Minibinder variants against an SDR family oxidoreductase

The target is an SDR family NAD(P)-dependent oxidoreductase from Flavobacteriales, possibly a single domain of it.

Target sequence: MSYFFHCPMPYLRQQKSGHIFNISSIGGYSGNFPGWGIYCATKFAVAGLTEALAEEIKDFGVKATVVYPGYFRTDFLDKDSIKTPENAISEYEAARNSQHAHLDEINGNQPNDPDKGAEALIAISEEQNPPVHFLLGSGTHEFLDNKIAIIKGDAEKWSDLTLSTVI

Starting binder: MKPIIIFDGDMLIVNADPVPDDDDDDDEKRFRIARLPDDDDGESTRRLKREYLRPALIAALEIGDGVDPDEAFRRLDREFDEIDRRR

The predicted pose of the binder on its target:
């Protein structure tokens, strides 16, 4: 259905099965990382696309979940994998590093285990009614709670002005 | 139905039925697929899902962190090939 999923969607729709996990980040619901608005915009877009997709495909027996990972320990930085990507988007890398450094400060440097991350995705894929939004790892709830509090606070404080435009 | 794991950059697909292959693979060059047995033993299939999903999740995380997608995909291919050899 979506233009973004051109290749896999005809397949999944025909088979009436599958669970799509689109990987966003904490920057997909919190844009409070000064200087990294473009990175956050792309991660917000993943969340918005996944919400729409989940609604569009639910009648086909296909599920979609956007995943918001915290900081995970990966094997990419070991010395056997020291090939610098020549075409990496440096602003995305810097935004990720800023998010991870902020998470380390809050969480006391507690990276998450990709084996446990994979187990969590398997568990979600086995749910009859899986979430559309899935926070994966430590620190993710704290950023979410702060974002929600800010939006709700603004909405409550300015409610009279918001509604003042009703005819 | 045989559960599969499909990887395409920052997208992971689990528990999809396989599409029959055709010789036109231009749209599928960016996908890596793991095919799992139909399972009368759910633990065995779940263990295989875990083995494939770990490197796929790592690849998606690394691409999101700005790693070259081609390098992440080549590493994923090696990991999937090694798992296939152990089966």
């Amino acid at each position: 259905m979506s233009y973004f999923f051109h290749c896999p969607m005809p397949y999944l729709r025909q088979q009436k099965s599958g669970h799509i996990f689109n990987i966003s980040s904490i920057g997909g619901y919190s844009g409070n990382f000064p200087g990294w608005g473009i990175y956050c915009a792309t991660k917000f877009a993943v969340a918005g696309l996944t919400e729409a997709l989940a609604e569009e495909i639910k009648d086909f027996g296909v599920k979609a979940t956007v995943v918001y990972p915290g900081y995970f320990r990966t094997d990419f930085l070991d010395k056997d994998s020291i090939k610098t990507p020549e075409n990496a988007i440096s602003e995305y890398e810097a935004a990720r590093n800023s998010q991870h450094a902020h998470l380390d400060e809050i969480n006391g440097n507690q990276p998450n285990d990709p084996d446990k991350g994979a187990e969590a995705l398997i568990a979600i894929s086995e749910e009859q009614n899986p979430p559309v939004h899935f926070l994966l790892g430590s620190g993710t709830h704290e950023f979410l709670d702060n974002k929600i509090a800010i939006i709700k606070g603004d909405a409550e404080k300015w409610s009279d002005l918001t509604l003042s435009t009703v005819i | 139905m045989k559960p599969i794991i499909i990887f395409d950059g920052d997208m992971l697909i689990v528990n999809a039925d396989p599409v029959p292959d055709d010789d036109d693979d231009d749209d599928e060059k960016r996908f890596r697929i793991a095919r799992l047995p139909d399972d009368d033993d759910g633990e065995s299939t779940r263990r295989l899902k875990r083995e494939y999903l770990r490197p796929a999740l790592i690849a998606a995380l690394e691409i999101g962190d700005g790693v070259d997608p081609d390098e992440a995909f080549r590493r994923l291919d090696r990991e999937f090939d090694e798992i296939d050899r152990r089966r």

All structures and changes in binding are computational predictions, and none is confirmed by measurement.

Variant 1. The first replacement is L to M at position 61, in the binder's first helix, where leucine rests against target P69 and F72. It is predicted to be tolerated, with no clear gain. Methionine, similarly sized and nonpolar, keeps both contacts in a shifted pose. The starting design remains the parent, the best design so far.

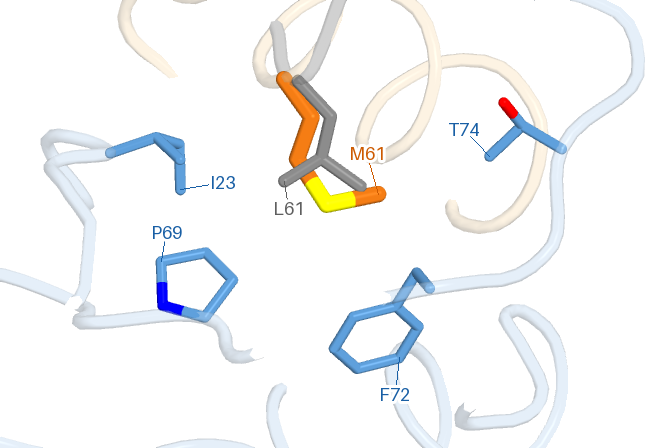
L to M at binder position 61 near target P69 and F72, with the old side chain gray, the new one orange and target residues blue. Throughout, dashed lines are the polar contacts of just the one model drawn; the text counts only contacts that most of the models share.

Variant 2. Next is E to A at position 62, where glutamate lies against target T74 and F76. Computed binding goes up. Alanine retains the F76 contact, and binder G64 gains a backbone hydrogen bond to target Y39. Removing an unpaired charge beside an aromatic ring, and near acidic target D75, plausibly helps. This becomes the parent.

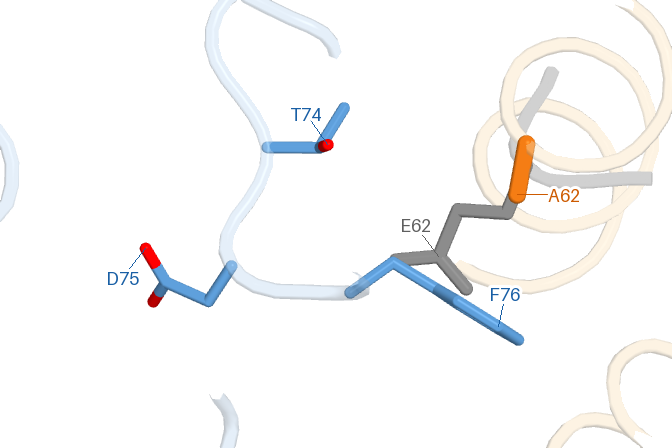
E to A at position 62, with target T74, D75 and F76.

Variant 3. K goes to R at position 49, a first-helix site touching target I122. The variant underperforms in silico. Arginine keeps that contact and adds a salt bridge to target E126, but binder D17 loses its hold on target Q15 and K16. That loss may outweigh the new charge pair.

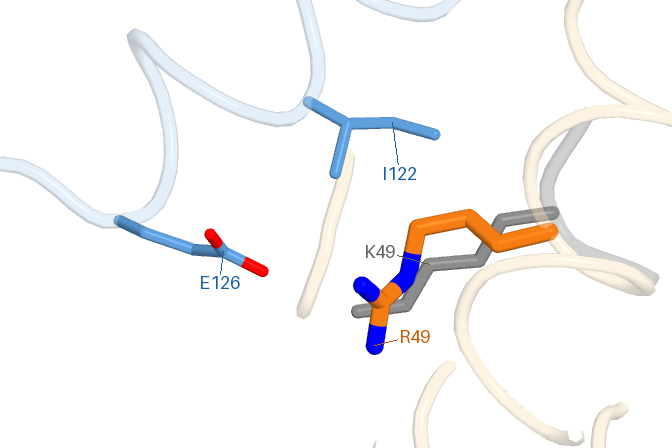
K to R at position 49, with target I122 and E126.

Variant 4. The binder's second strand takes I to Y at position 13, which sits against target I20. This is expected to reduce affinity. Tyrosine only grazes target Y11, and binder M11 also leaves I20 as the pose shifts. The ring may be too bulky for this spot between paired strands.

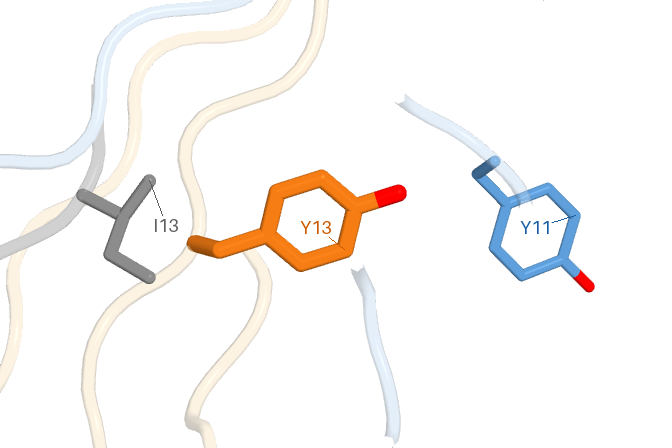
I to Y at position 13 near target Y11, with the old binder overlaid on the new pose.

Variant 5. Three replacements come together: V to I at position 14, N to Q at 15 and D to N at 17. V14 pairs backbones with target H19 and touches F21 and S125, N15 pairs with target G18, and D17 hydrogen-bonds along target Q15 to S17. The modelled interface deteriorates. None of the new residues holds a lasting contact, suggesting that this strand end and loop peel away despite the conservative chemistry.

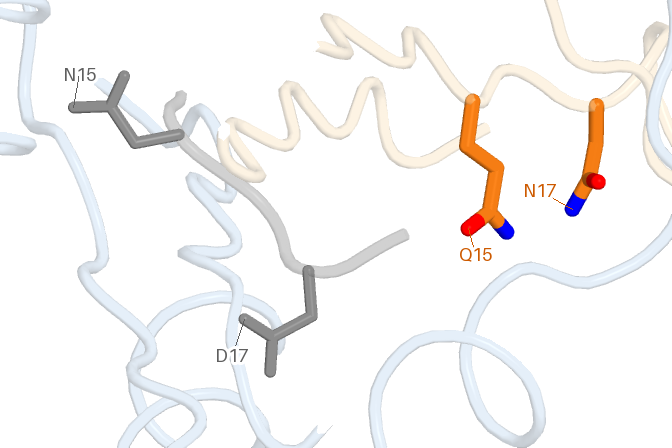
D to N at position 17 and N to Q at 15, with the old binder overlaid on the new pose and no target residue close enough to draw.

Variant 6. This combines K to D at position 2, F to W at 7 and R to F at 46. K2 brushes target S17, F7 lies on target C7 and P8, and R46 forms salt bridges with target E119 and E126. Computed binding goes down. D2 has no stable partner, F46 touches target E119 and I122 without pairing charges, and W7 moves to target H19 and S125. Lost salt bridges and a displaced first strand could both contribute.

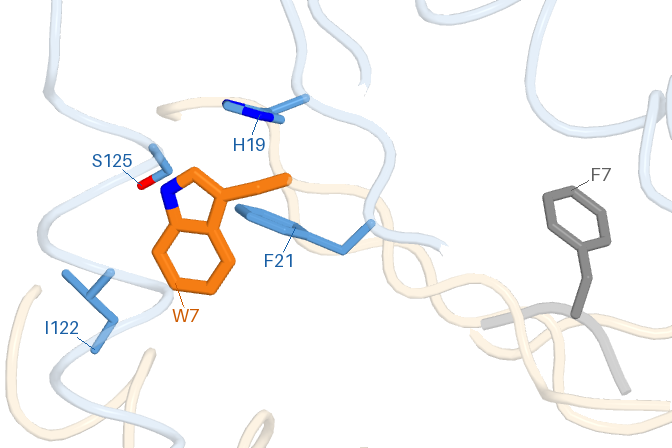
F to W at position 7 near target H19, F21 and S125, with the old binder overlaid on the new pose.

Variant 7. The replacement is D to N at position 65, which has no persistent target contact in the parent. It is predicted to be damaging. Asparagine merely skims target Y39 and L77, and the pose shifts. Aspartate pairs with target R96 in the starting model, so its charge may still matter.

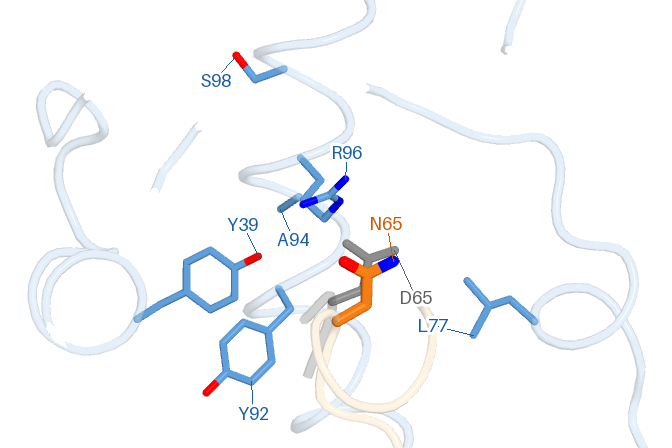
D to N at position 65, with target Y39, L77 and R96.

Variant 8. Here F goes to L at position 7, D to S at 8 and R to P at 50. F7 contacts target C7 and P8, D8 grazes target Y3, and R50 forms a salt bridge with target E119. The modelled interface deteriorates sharply. The binder docks differently, with L7 pairing backbones with target F21 and I23, S8 against I23, and P50 disengaged. Proline removes a charge and may distort the helix, though its effect is not isolated.

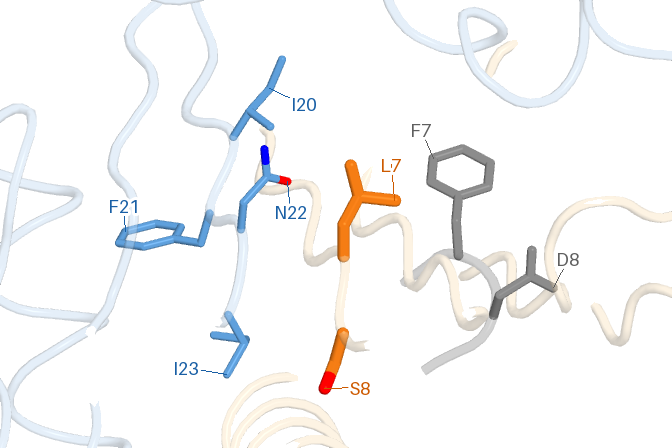
F to L at position 7 and D to S at 8 beside target I20 to I23, with the old binder overlaid on the new pose.

Variant 9. The replacements are L to W at position 12, R to E at 46 and I to R at 58. L12 pairs backbones with target F21, R46 bridges target E119 and E126, and I58 touches target T74, F76 and P114. Affinity is expected to fall steeply. In a different pose, W12 moves to target S125 and E46 faces the like charge of E126. Salt bridges from R58 to target D75 and D115 apparently cannot offset the repulsion and lost strand pairing.

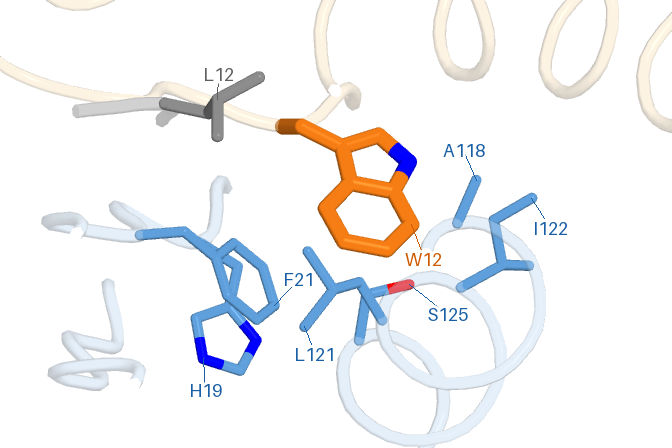
L to W at position 12 near target H19, F21 and S125, with the old binder overlaid on the new pose.

Variant 10. The binder's second helix takes R to Q at position 78, a site without a regular target partner. The variant underperforms in silico. Glutamine finds no partner either, although the pose shifts. Local contacts do not explain this result.

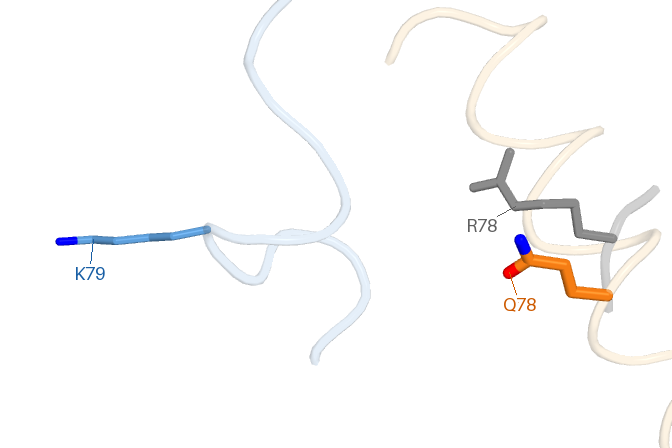
R to Q at position 78, with target K79.

Variant 11. This joins D to G at position 10, L to F at 57 and G to A at 64. D10 pairs backbones with target I23, L57 touches target G117 and L136, and G64 hydrogen-bonds to target Y39. The modelled interface improves. As the pose shifts, F57 settles against target F21, A118, L121 and I122. A64 rests on target I23, its backbone bonding to target K43, while G10 gives up the strand pairing. Fuller hydrophobic packing is a likely reason, though no replacement can be credited alone. All three pass into the new parent.

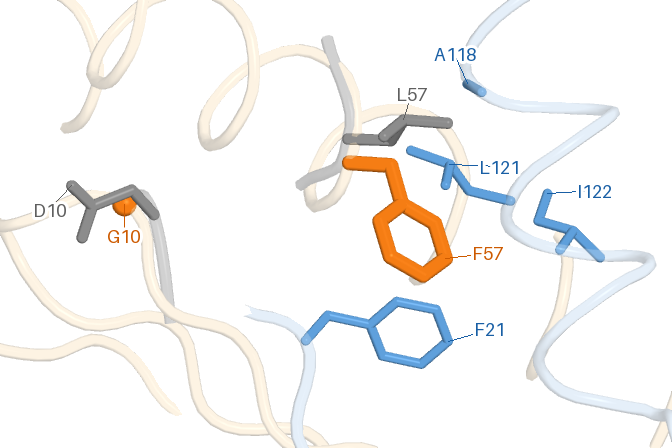
L to F at position 57 and D to G at 10, with target F21, A118, L121 and I122 and the old binder overlaid on the new pose.

Variant 12. Next come D to Y at position 17, F to V at 57 and E to L at 71. D17 hydrogen-bonds to target Q15 and K16, F57 fills its hydrophobic patch, and E71 touches target S81. Computed binding goes down substantially. Y17 preserves the loop's bonds and L71 grazes target F76, but V57 reaches only target A118 and L121. An underfilled patch is a plausible cause.

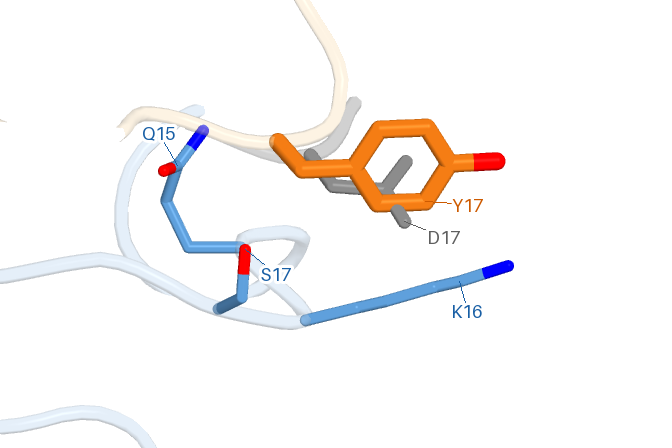
D to Y at position 17, with target Q15, K16 and S17.

Variant 13. This carries K to R at position 2, D to N at 17 and P to D at 20. K2 hydrogen-bonds to target S17, D17 to target Q15 and K16, and P20 lies on target Y11. The set is predicted to be severely damaging. R2 and D20 detach, and N17 keeps only the Q15 bond. Losing proline's rigidity and ring contact may help loosen the loop.

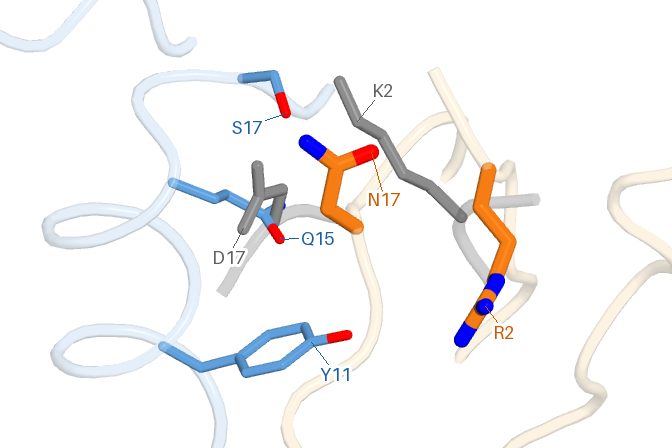
D to N at position 17 and K to R at 2, with target Y11, Q15 and S17 and the old binder overlaid on the new pose.

Variant 14. The replacement is A to M at position 64, where alanine touches target I23 and bonds through its backbone to target K43. This is expected to reduce affinity greatly. Methionine keeps I23 and reaches target P69, but the K43 bond disappears and the pose shifts. The space probably suits only a small side chain.

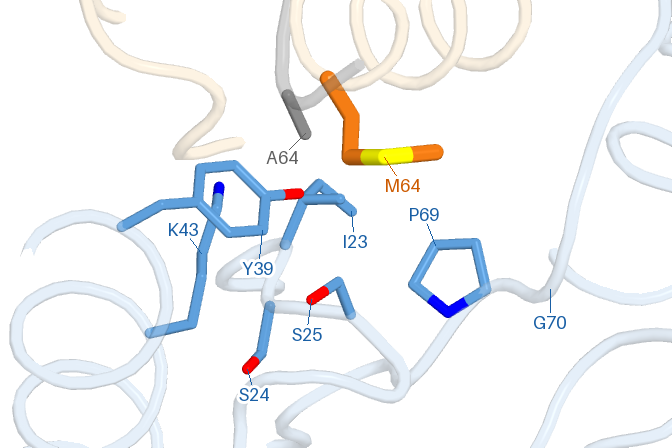
A to M at position 64, with target I23, K43 and P69.

Variant 15. This combines D to N at position 17, R to W at 54 and A to Y at 64. D17 holds target Q15 and K16, R54 forms a salt bridge with target E119, and A64 meets target I23 and K43. The variant underperforms badly in silico. No reliable binding arrangement emerges, so new contacts cannot be assigned. Crowding at 64 would agree with the methionine result, but the other replacements may contribute.

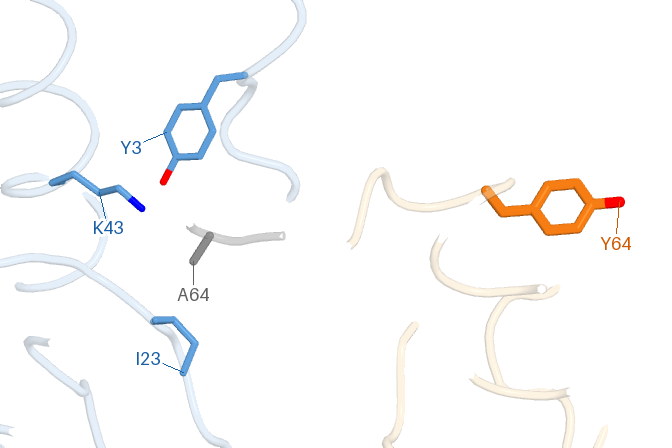
A to Y at position 64 near target Y3, I23 and K43, with the variant overlaid on the parent's pose.

Variant 16. R goes to V at position 75, where arginine lies against target F76 and hydrogen-bonds to its backbone. Computed binding goes down. Valine still touches F76 but cannot supply that side-chain bond, which may explain the shifted pose.

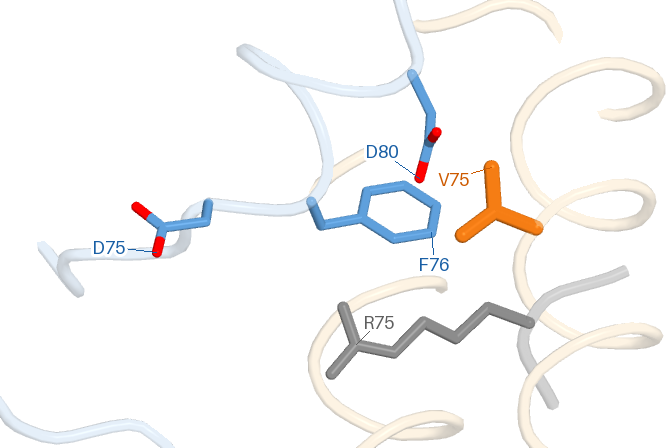
R to V at position 75, with target D75, F76 and D80.

The best design is variant 11, carrying D to G at position 10, L to F at 57, E to A at 62 and G to A at 64. It far outperforms the start in silico, with a confidently modelled interface.

Final binder: MKPIIIFDGGMLIVNADPVPDDDDDDDEKRFRIARLPDDDDGESTRRLKREYLRPAFIAALAIADGVDPDEAFRRLDREFDEIDRRR

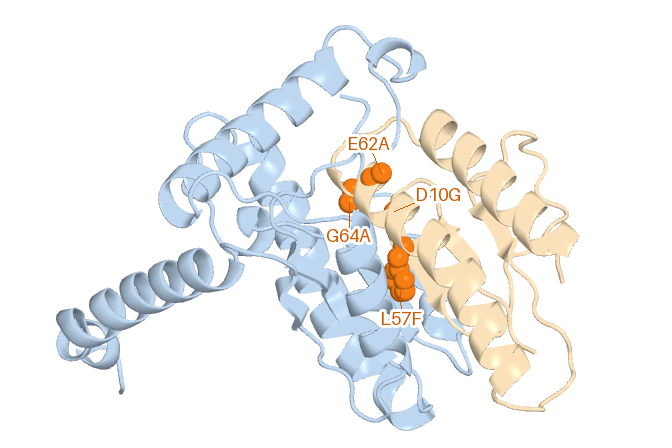
The final complex, with the target pale blue, the binder pale orange and side chains that differ from the start as orange spheres.

The predictions favor a binder strand that pairs with target H19 and F21 through L12 and V14, flanked by nonpolar M11 and I13. The following loop fares best unchanged, with D17 at target Q15 and K16, and P20 on target Y11.

On the first helix, the models favor an aromatic residue at 57 for the patch around target F21, L121 and I122, supported by aliphatic L53, I58 and L61. Alanine suits 62 and 64. Charges line the edges, where binder R50, R54 and D65 meet target E126, E119 and R96, respectively. On the second helix, R75 bonds to the backbone of target F76.

The predictions disfavor bulk at 13 or 64 and loss of the charge at 65, 75 or 78. With less certainty, because these come in combinations, they also argue against a small residue at 57, proline at 50 and an acidic residue facing target E126.